A glycine flanked by two glutamates, at the turn between two strands, marks the site where an antibody Fv is modelled against an archaeal DUF1805 domain-containing protein. Nearby helices complete the surface.

Target sequence: MIQIENLSVEGEIYTGIKIDTKPAPIVLITGKKGFLMCGYLNMEAADKTGASAVSISGVNTFDDLLNKDVVKISAKARESGVKEGMKGREALRFL

Starting Fv: VH: QVQLVESGGGLVQPGGSLRLSCAASGFTLSDSATSWVRQAPGKGLEWVSAISGSSGRIYYADSVKGRFTISRDNSKNTLYLQMNSLRAEDTAVYYCARLDDRRIYSNAFAVWGQGTLVTVSS VL: QSALTQPASVSGSPGQSITISCTGTSSDIGGYNFVSWYQQHPGKAPKLMIYGVSKRPSGVSNRFSGSKSGNTASLTISGLQAGDEADYYCSSAVGSNAAQVFGTGTKVEIK

Folding the sequences together gives this model.
């Protein structure tokens, strides 16, 4: 199952993608210039490609991505202002 | 107890200026998107302008772009609409409205003010 | 940009059902699941009746239901009552931002 949704966060519209992989789904939200993703995100690859990306662990839903703490941050995302401990929704405005 | 109260409407001549205010109580303006929506006498609703939540991104309808300026004073929890170069077709009741997106599937105006009338006439 | 298209009026008898259409484009109704419906009585501010195409806010009667197909959204009012006589507006998100577009409005008459 692949789920593609329009998400409204503080009046801005983003795209969420969830793929029902086992044992945990792949879940991500695209930002304006970057993205939030579940713990499957390879941050070394994100840095190598210059991606503005953020990883959040222990997520199964789009709400989990938005409401849990950022744990890994790409160099580009850090330059934009993202910091560890931000909620995903707070980080999203920099992405 | 969530409330929006508009003020600043009145009679103004074509080409004139007017500043509308929308005082919010019971919530923090920067937590959600807020819009100005107008309704000409006997006509339908028309979206005018919006400012997003904490990111503060600003959007205008083409009909007002370059003439109207939306702004927000977070210390006063108040939304503003500066209207310049007013035209007869700008005559309307102006509402402010809060976009409720507490659920990521909402994106709708759940809270409205009572409106303030702007009349542009010679 | 152009308003979403609604019929100017729809009428029904007490207890019957009516449906109001709202037609847009792939850039608004067709592109997003952010369709809302508002009821407006004379001299009053609009009241949110339906959001997210088909969802009801707390306190809104289940006589009100929403749906969409392609670029057309619909509001159905079942069990018509005198208090349902009002103007009804649809609205949709447009683009990937806080901009909205409203429908032209429909006057519901009870006969």
């Amino acid at each position: 199952m692949i789920q593609i949704e329009n998400l409204s966060v503080e009046g801005e519209i983003y795209t969420g993608i969830k793929i029902d992989t086992k044992p945990a789904p792949i879940v991500l939200i695209t930002g304006k210039k970057g993205f939030l993703m579940c713990g499957y995100l390879n941050m070394e690859a994100a840095d190598k490609t210059g991606a503005s990306a953020v990883s959040i662990s222990g997520v199964n839903t789009f709400d989990d991505l938005l409401n849990k703490d950022v744990v890994k941050i790409s160099a580009k995302a850090r330059e934009s202002g993202v910091k560890e401990g931000m909620k995903g929704r707070e980080a999203l405005r920099f992405l | 107890q969530v409330q929006l109260v508009e003020s600043g409407g009145g009679l103004v001549q074509p080409g004139g200026s007017l500043r509308l205010s929308c005082a919010a109580s019971g919530f923090t303006l920067s937590d959600s998107a807020t819009s100005w929506v107008r309704q000409a006498p006997g006509k339908g609703l028309e979206w005018v302008s919006a400012i997003s939540g904490s990111s503060g991104r600003i959007y205008y309808a083409d009909s007002v772009k370059g003439r109207f300026t939306i702004s927000r004073d977070n210390s006063k929890n108040t939304l503003y609409l500066q209207m310049n170069s007013l035209r007869a077709e700008d005559t309307a009741v102006y509402y402010c409205a809060r976009l409720d997106d507490r659920r990521i599937y909402s994106n709708a105006f759940a809270v409205w003010g009572q409106g303030t009338l702007v009349t542009v006439s010679s | 940009q152009s308003a979403l298209t609604q019929p100017a009026s729809v009428s029904g008898s007490p207890g019957q059902s009516i449906t109001i259409s709202c037609t847009g484009t792939s850039s608004d109704i067709g592109g997003y699941n952010f369709v809302s419906w508002y009821q407006q009585h004379p001299g009053k501010a609009p009241k949110l009746m339906i959001y997210g195409v088909s969802k009801r806010p707390s306190g809104v009667s289940n006589r009100f239901s929403g749906s969409k197909s392609g670029n057309t959204a619909s509001l159905t009012i079942s069990g018509l009552q005198a208090g349902d006589e009002a103007d009804y507006y649809c609205s949709s998100a447009v683009g990937s931002n806080a901009a909205q577009v409203f429908g032209t409005g429909t006057k519901v008459e009870i006969k």

Every structure and binding effect described here comes from computation, and none has been measured. Residues are numbered sequentially along each chain. Each mutant is built on, and compared with, the template, meaning the best design so far.

## Light-chain F34I

Light-chain Phe34 rests against target Asn6, Leu7, Ser8 and Ile13. With F34I, the Fv is expected to be a much weaker binder. No reliable pose emerges, perhaps because a branched side chain cannot cover these strands as a flat ring does.

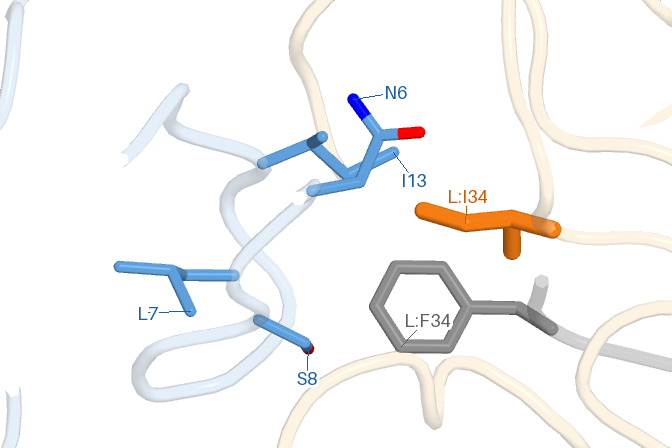
Light-chain F34I, with the old side chain in gray, the new in orange, and target Asn6, Leu7, Ser8 and Ile13 in blue. Here and below, any dashes link polar atoms that lie close in one sampled model; the text goes by what most predictions agree on, which may be fewer bonds.

## Light-chain Y32D and N97D

Light-chain Tyr32 lies on target Asn6 and Ile13, while light-chain Asn97 grazes target Gly11, Glu12 and Ile13. Changing both to aspartate is expected to give a much weaker binder. The complex cannot be modelled confidently, and repulsion from the acidic turn or loss of the ring could be responsible.

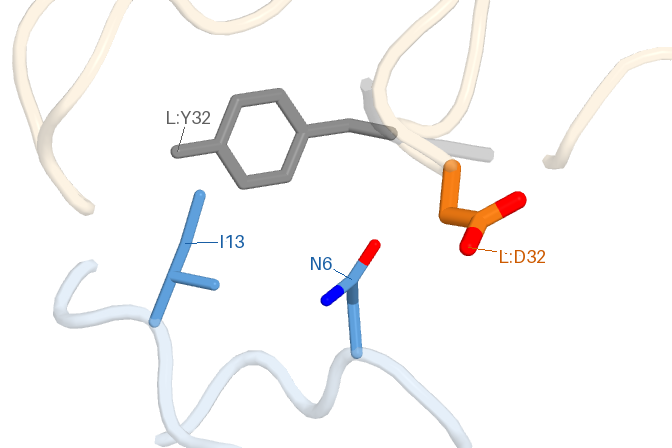
Light-chain Y32D, laid onto the template's pose, with target Asn6 and Ile13.

## Heavy-chain S55G and Y105I

Heavy-chain Ser55 brushes target Glu10, Glu12 and Arg93, and heavy-chain Tyr105 leans on target Glu5 and Leu7. The S55G and Y105I mutant is expected to be a weaker binder. Its placement is uncertain, so contacts cannot explain the decline.

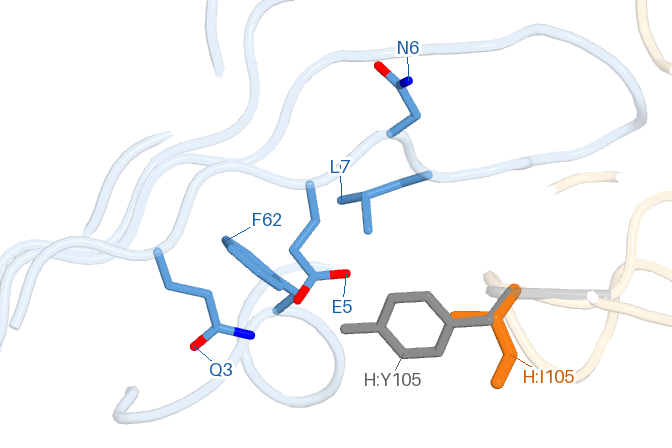
Heavy-chain Y105I with target Gln3, Glu5, Asn6, Leu7 and Phe62.

## Heavy-chain I104T and light-chain A93P

I104T replaces a heavy-chain isoleucine that touches target Leu7 and shares a backbone hydrogen bond with target Ser8. A93P replaces a light-chain alanine that scarcely reaches target Ile13. A stronger binder is expected, and this mutant becomes the template.

Heavy-chain Thr104 keeps both contacts and adds target Leu66, while light-chain Pro93 settles against target Ile13 and may stiffen its loop. Either gain could outweigh the contacts lost by heavy-chain Asp101 (target Glu10 and Gly11) and Tyr105 (target Glu5).

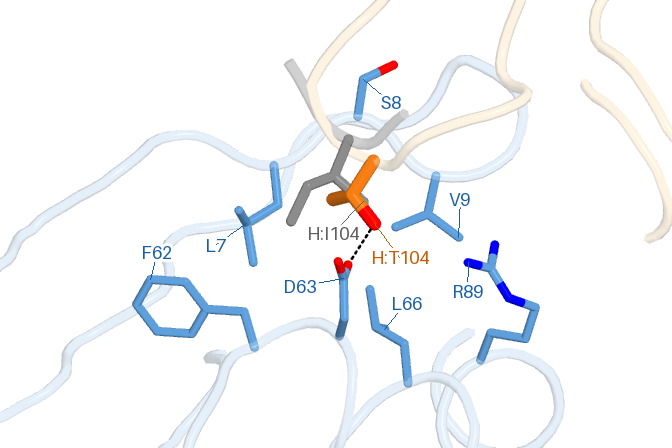
Heavy-chain I104T with target Leu7, Ser8, Leu66 and their neighbours.

## Heavy-chain D101Y and light-chain N97V

Heavy-chain Asp101 hydrogen-bonds to the backbone of target Glu10, and light-chain Asn97 still skims target Gly11 to Ile13. With D101Y and N97V, the design is expected to be a much weaker binder. No dependable pose is found. Tyrosine may crowd the turn, or valine may distort the light-chain loop.

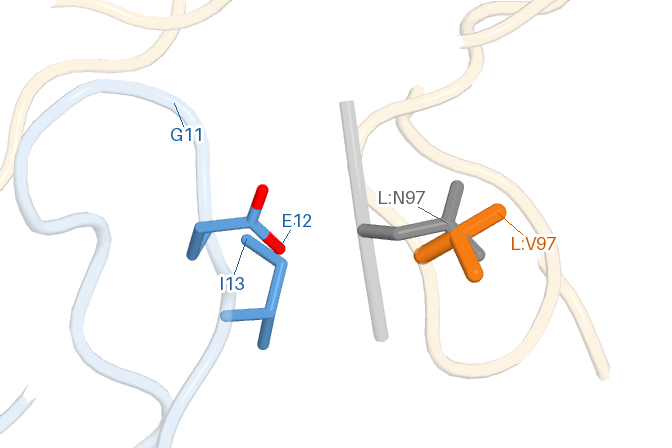
Light-chain N97V with target Gly11, Glu12 and Ile13.

## Light-chain F34Y

F34Y adds a hydroxyl to the light-chain ring covering target Asn6, Leu7, Ser8 and Ile13. Predicted binding is essentially unchanged, and the template keeps phenylalanine. Tyrosine hydrogen-bonds to the target backbone at Asn6 and Ser8 but gives up packing against Leu7 and Ile13, apparently an even trade.

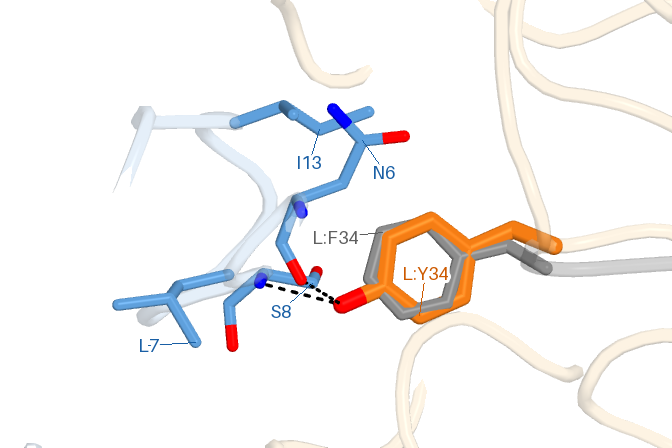
Light-chain F34Y with target Asn6, Leu7, Ser8 and Ile13.

## Light-chain S96N

Light-chain Ser96 touches target Ile13, and its backbone hydrogen-bonds to that residue and to target Lys32. The S96N mutant is expected to be a stronger binder and is carried forward.

Asparagine preserves both backbone bonds, though not the packing. Heavy-chain Ser54 and Arg57 gain packing against target Arg93 and Glu12, respectively, while heavy-chain Tyr105 leaves target Leu7. The benefit may therefore be indirect, arising from how the whole Fv sits.

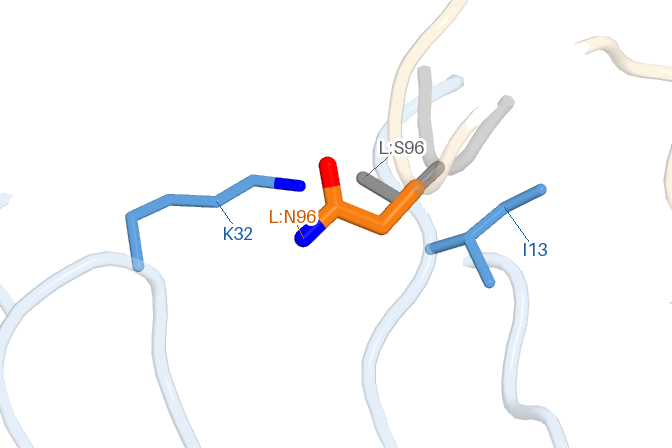
Light-chain S96N with target Ile13 and Lys32.

## Heavy-chain R57S and light-chain P93R

Heavy-chain Arg57 lies against target Glu12 and the like-charged Lys32, and bonds to the backbone of target Arg93. Light-chain Pro93 sits on target Ile13. Together, R57S and P93R are expected to make a much weaker binder. No convincing pose remains, plausibly because serine lacks arginine's reach or because a bulky charge suits the target isoleucine poorly.

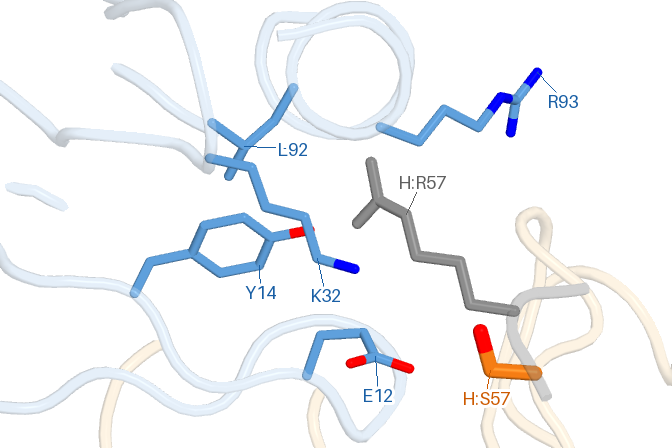
Heavy-chain R57S with target Glu12, Tyr14, Lys32, Leu92 and Arg93.

## Heavy-chain S55G and R103S

Heavy-chain Ser55 now rests on target Arg93, whereas heavy-chain Arg103 has no consistent partner. Combining S55G with R103S is expected to yield a weaker binder. The glycine loses contact, and the new serine only grazes target Ser8. Heavy-chain Ser52 and Gly53 also lose their hydrogen bonds to target Glu12 and Glu10, suggesting a looser hold on the turn.

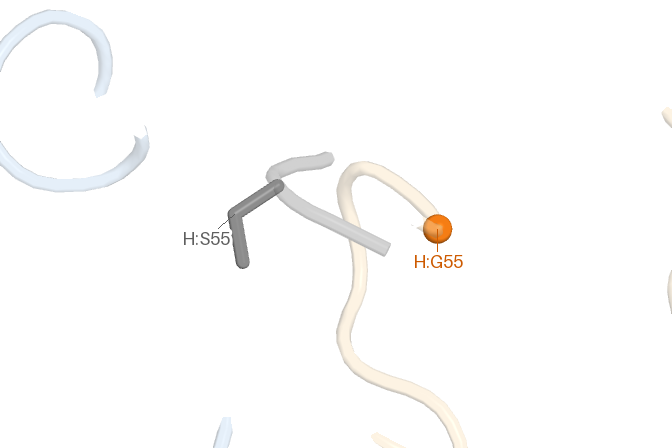
Heavy-chain S55G, with the template laid onto the new pose and no target residue near enough to draw.

## Heavy-chain L99K and light-chain Y32H

L99K puts a charge where heavy-chain Leu99 brushes target Gly11, and Y32H shrinks the light-chain ring on target Asn6 and Ile13. The result is expected to be a weaker binder. Histidine retains only target Asn6, lysine gains nothing, and heavy-chain Arg57 slips off target Glu12. Reduced packing or a poorly accommodated charge may account for this.

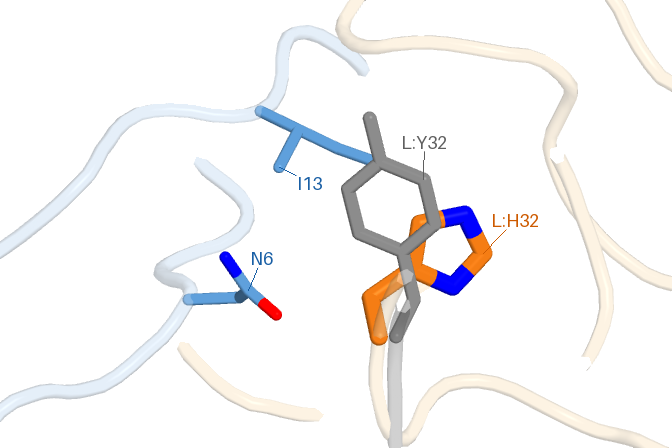
Light-chain Y32H with target Asn6 and Ile13.

## Heavy-chain S30G and D101A

In this template, heavy-chain Ser30 and Asp101 only graze target Glu10, with the aspartate also near target Ser8. After S30G and D101A, the Fv is expected to bind about as well, and neither mutation is retained. Glycine makes no lasting contact and alanine stays marginal, so there was probably little to lose.

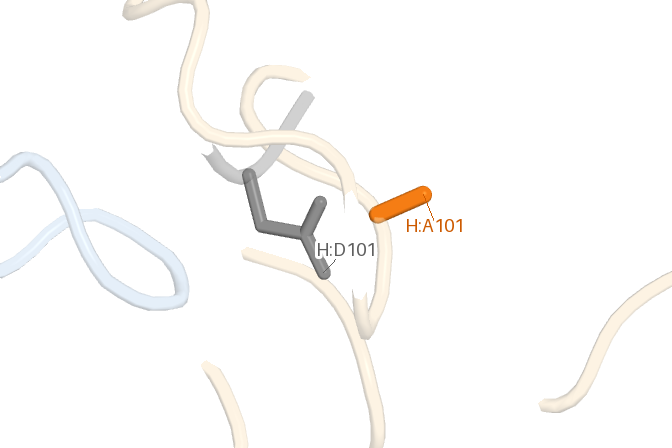
Heavy-chain D101A, with the template laid onto the new pose and no target residue within drawing range.

## Light-chain F34S

F34S removes the light-chain ring from target Asn6, Leu7, Ser8 and Ile13. This mutant is expected to be a weaker binder. Serine barely reaches target Asn6, and although heavy-chain Tyr105 gains strand contacts, heavy-chain Ser52 releases target Glu12. Taken with the isoleucine and tyrosine mutants, this suggests that the position needs an aromatic ring.

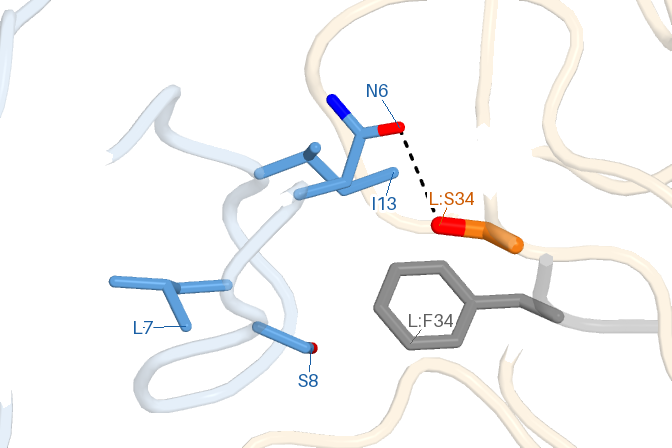
Light-chain F34S with target Asn6, Leu7, Ser8 and Ile13.

## Heavy-chain S54G and light-chain A98P

Heavy-chain Ser54 hydrogen-bonds to target Glu10 and Arg93, while light-chain Ala98 touches target Gly11 and bonds to its backbone. With S54G and A98P, the Fv is expected to be a stronger binder, and both enter the template.

Glycine keeps just a backbone bond to target Glu10, and proline, lacking an amide hydrogen, keeps just the packing. Such losses do not explain the gain. Proline may preorganise its loop, glycine may relieve strain, or it may help that heavy-chain Arg57 no longer lies close to the charge of target Lys32.

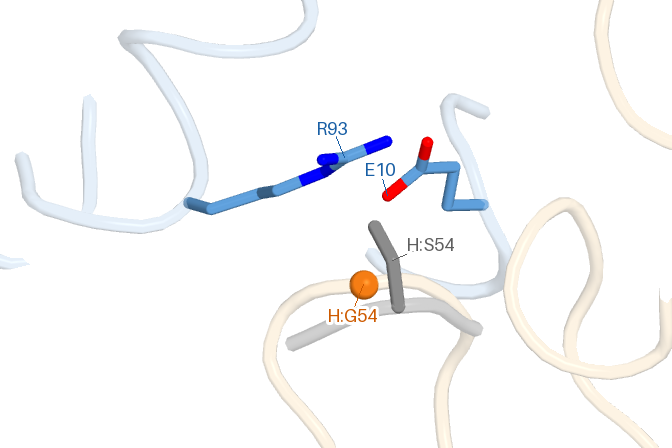
Heavy-chain S54G with target Glu10 and Arg93.

## Heavy-chain G54S and L99D

G54S restores serine where the heavy-chain backbone bonds to target Glu10, and L99D replaces the leucine near target Gly11. A much weaker binder is expected. Serine recovers its bonds to target Glu10 and Arg93, while aspartate hardly touches target Ser8 and Gly11. A negative charge near the acidic turn is a plausible cause, although the reversion may contribute.

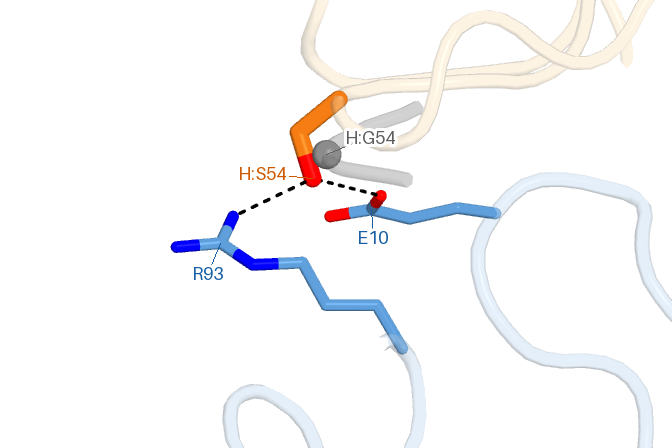
Heavy-chain G54S with target Glu10 and Arg93.

## Heavy-chain D100L and light-chain G95S

Heavy-chain Asp100 and light-chain Gly95 make glancing contact with target Ser8 and Ile13, respectively. D100L and G95S are expected to produce a weaker binder. Leucine finds no stable partner and serine remains peripheral, so the contacts offer no clear explanation.

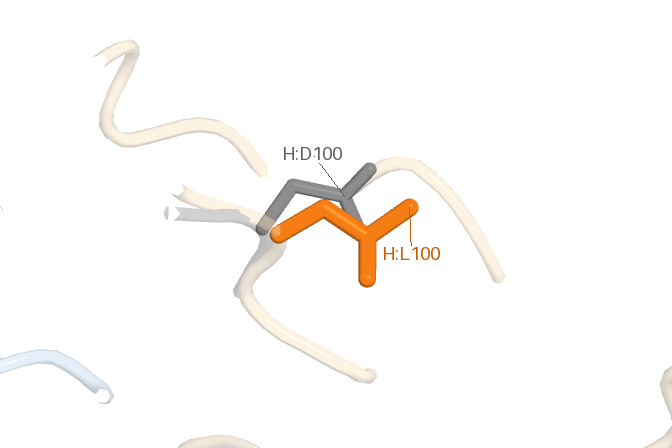
Heavy-chain D100L, with no target residue close enough to show.

## Heavy-chain R57K and light-chain Y32A

Heavy-chain Arg57 now only skims target Glu12, Tyr14, Lys32 and Arg93, while light-chain Tyr32 still covers target Asn6 and Ile13. The mutant carrying R57K and Y32A is expected to be a weaker binder. Lysine merely brushes target Glu12. Alanine, like histidine earlier, loses target Ile13, which may outweigh new contacts made by heavy-chain Tyr105.

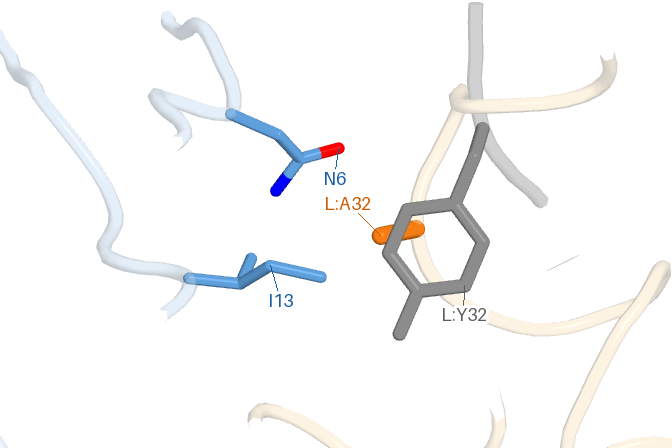
Light-chain Y32A with target Asn6 and Ile13.

## Heavy-chain S52Q and light-chain G95L

S52Q enlarges the heavy-chain serine hydrogen-bonded to target Glu12, and G95L enlarges the light-chain glycine beside target Ile13. This Fv is expected to be a much weaker binder. Glutamine touches target Glu12 without the bond, leucine meets target Ile4, and the pose shifts, breaking the backbone bonds to target Glu10. One or both side chains are probably too large for the original fit.

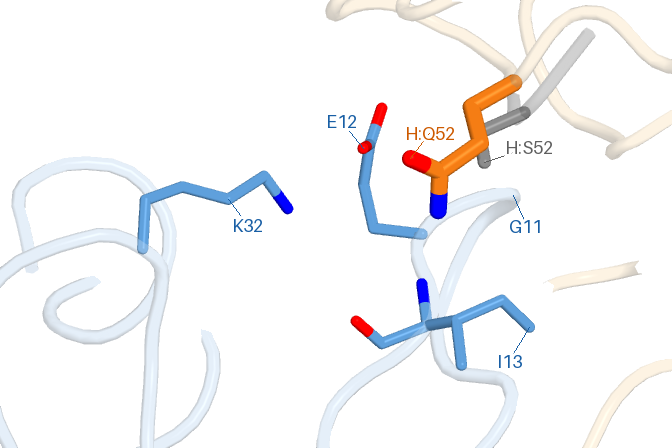
Heavy-chain S52Q, with the template laid onto the new pose, beside target Gly11, Glu12, Ile13 and Lys32.

## The resulting design

The best design carries heavy-chain S54G and I104T with light-chain A93P, S96N and A98P. Its interface is modelled with confidence, and it is expected to be a much stronger binder than the starting Fv.

Final Fv: VH: QVQLVESGGGLVQPGGSLRLSCAASGFTLSDSATSWVRQAPGKGLEWVSAISGGSGRIYYADSVKGRFTISRDNSKNTLYLQMNSLRAEDTAVYYCARLDDRRTYSNAFAVWGQGTLVTVSS VL: QSALTQPASVSGSPGQSITISCTGTSSDIGGYNFVSWYQQHPGKAPKLMIYGVSKRPSGVSNRFSGSKSGNTASLTISGLQAGDEADYYCSSPVGNNPAQVFGTGTKVEIK

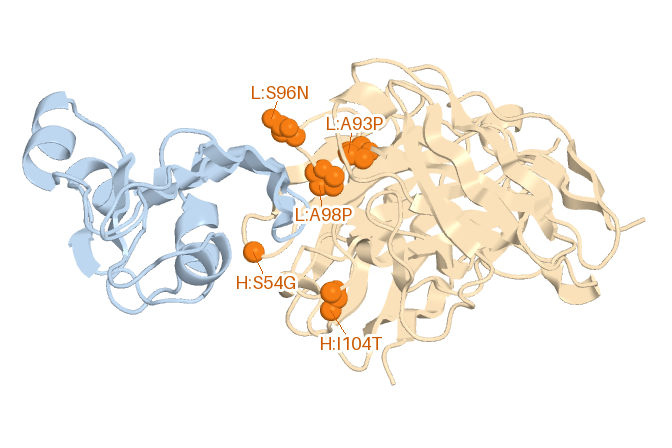
The final complex, with the target in pale blue, the binder in pale orange and the mutated side chains as orange spheres.

## What the target asks of a binder

Over target Asn6, Ser8 and Ile13, the predictions favor aromatic rings: phenylalanine or tyrosine at light-chain position 34 and, on evidence from paired mutations only, light-chain Tyr32. They also favor light-chain Asn96, whose backbone bonds to target Ile13 and Lys32. Light-chain Pro93 and Pro98 fit against target Ile13 and Gly11, although their effects cannot be separated from those of heavy-chain Thr104 and Gly54.

At the acidic turn, the models favor a compact heavy-chain loop. Its Gly53 and Gly54 offer backbone bonds to target Glu10, its Ser55 rests on target Arg93, and its Ser52 joins heavy-chain Tyr59 in hydrogen-bonding to target Glu12. Heavy-chain Asn107 bonds to target Ser8. The final model also has salt bridges from heavy-chain Asp101 to target Arg89 and from heavy-chain Arg102 to target Glu5 and Asp63, though no mutant tests those bridges.

The predictions most clearly disfavor losing the ring at light-chain position 34. Paired mutations also argue, less firmly, against charge at heavy-chain position 99 or light-chain position 93, bulk at heavy-chain position 52 or light-chain position 95, and replacing heavy-chain Ser55, heavy-chain Arg57 or light-chain Asn97.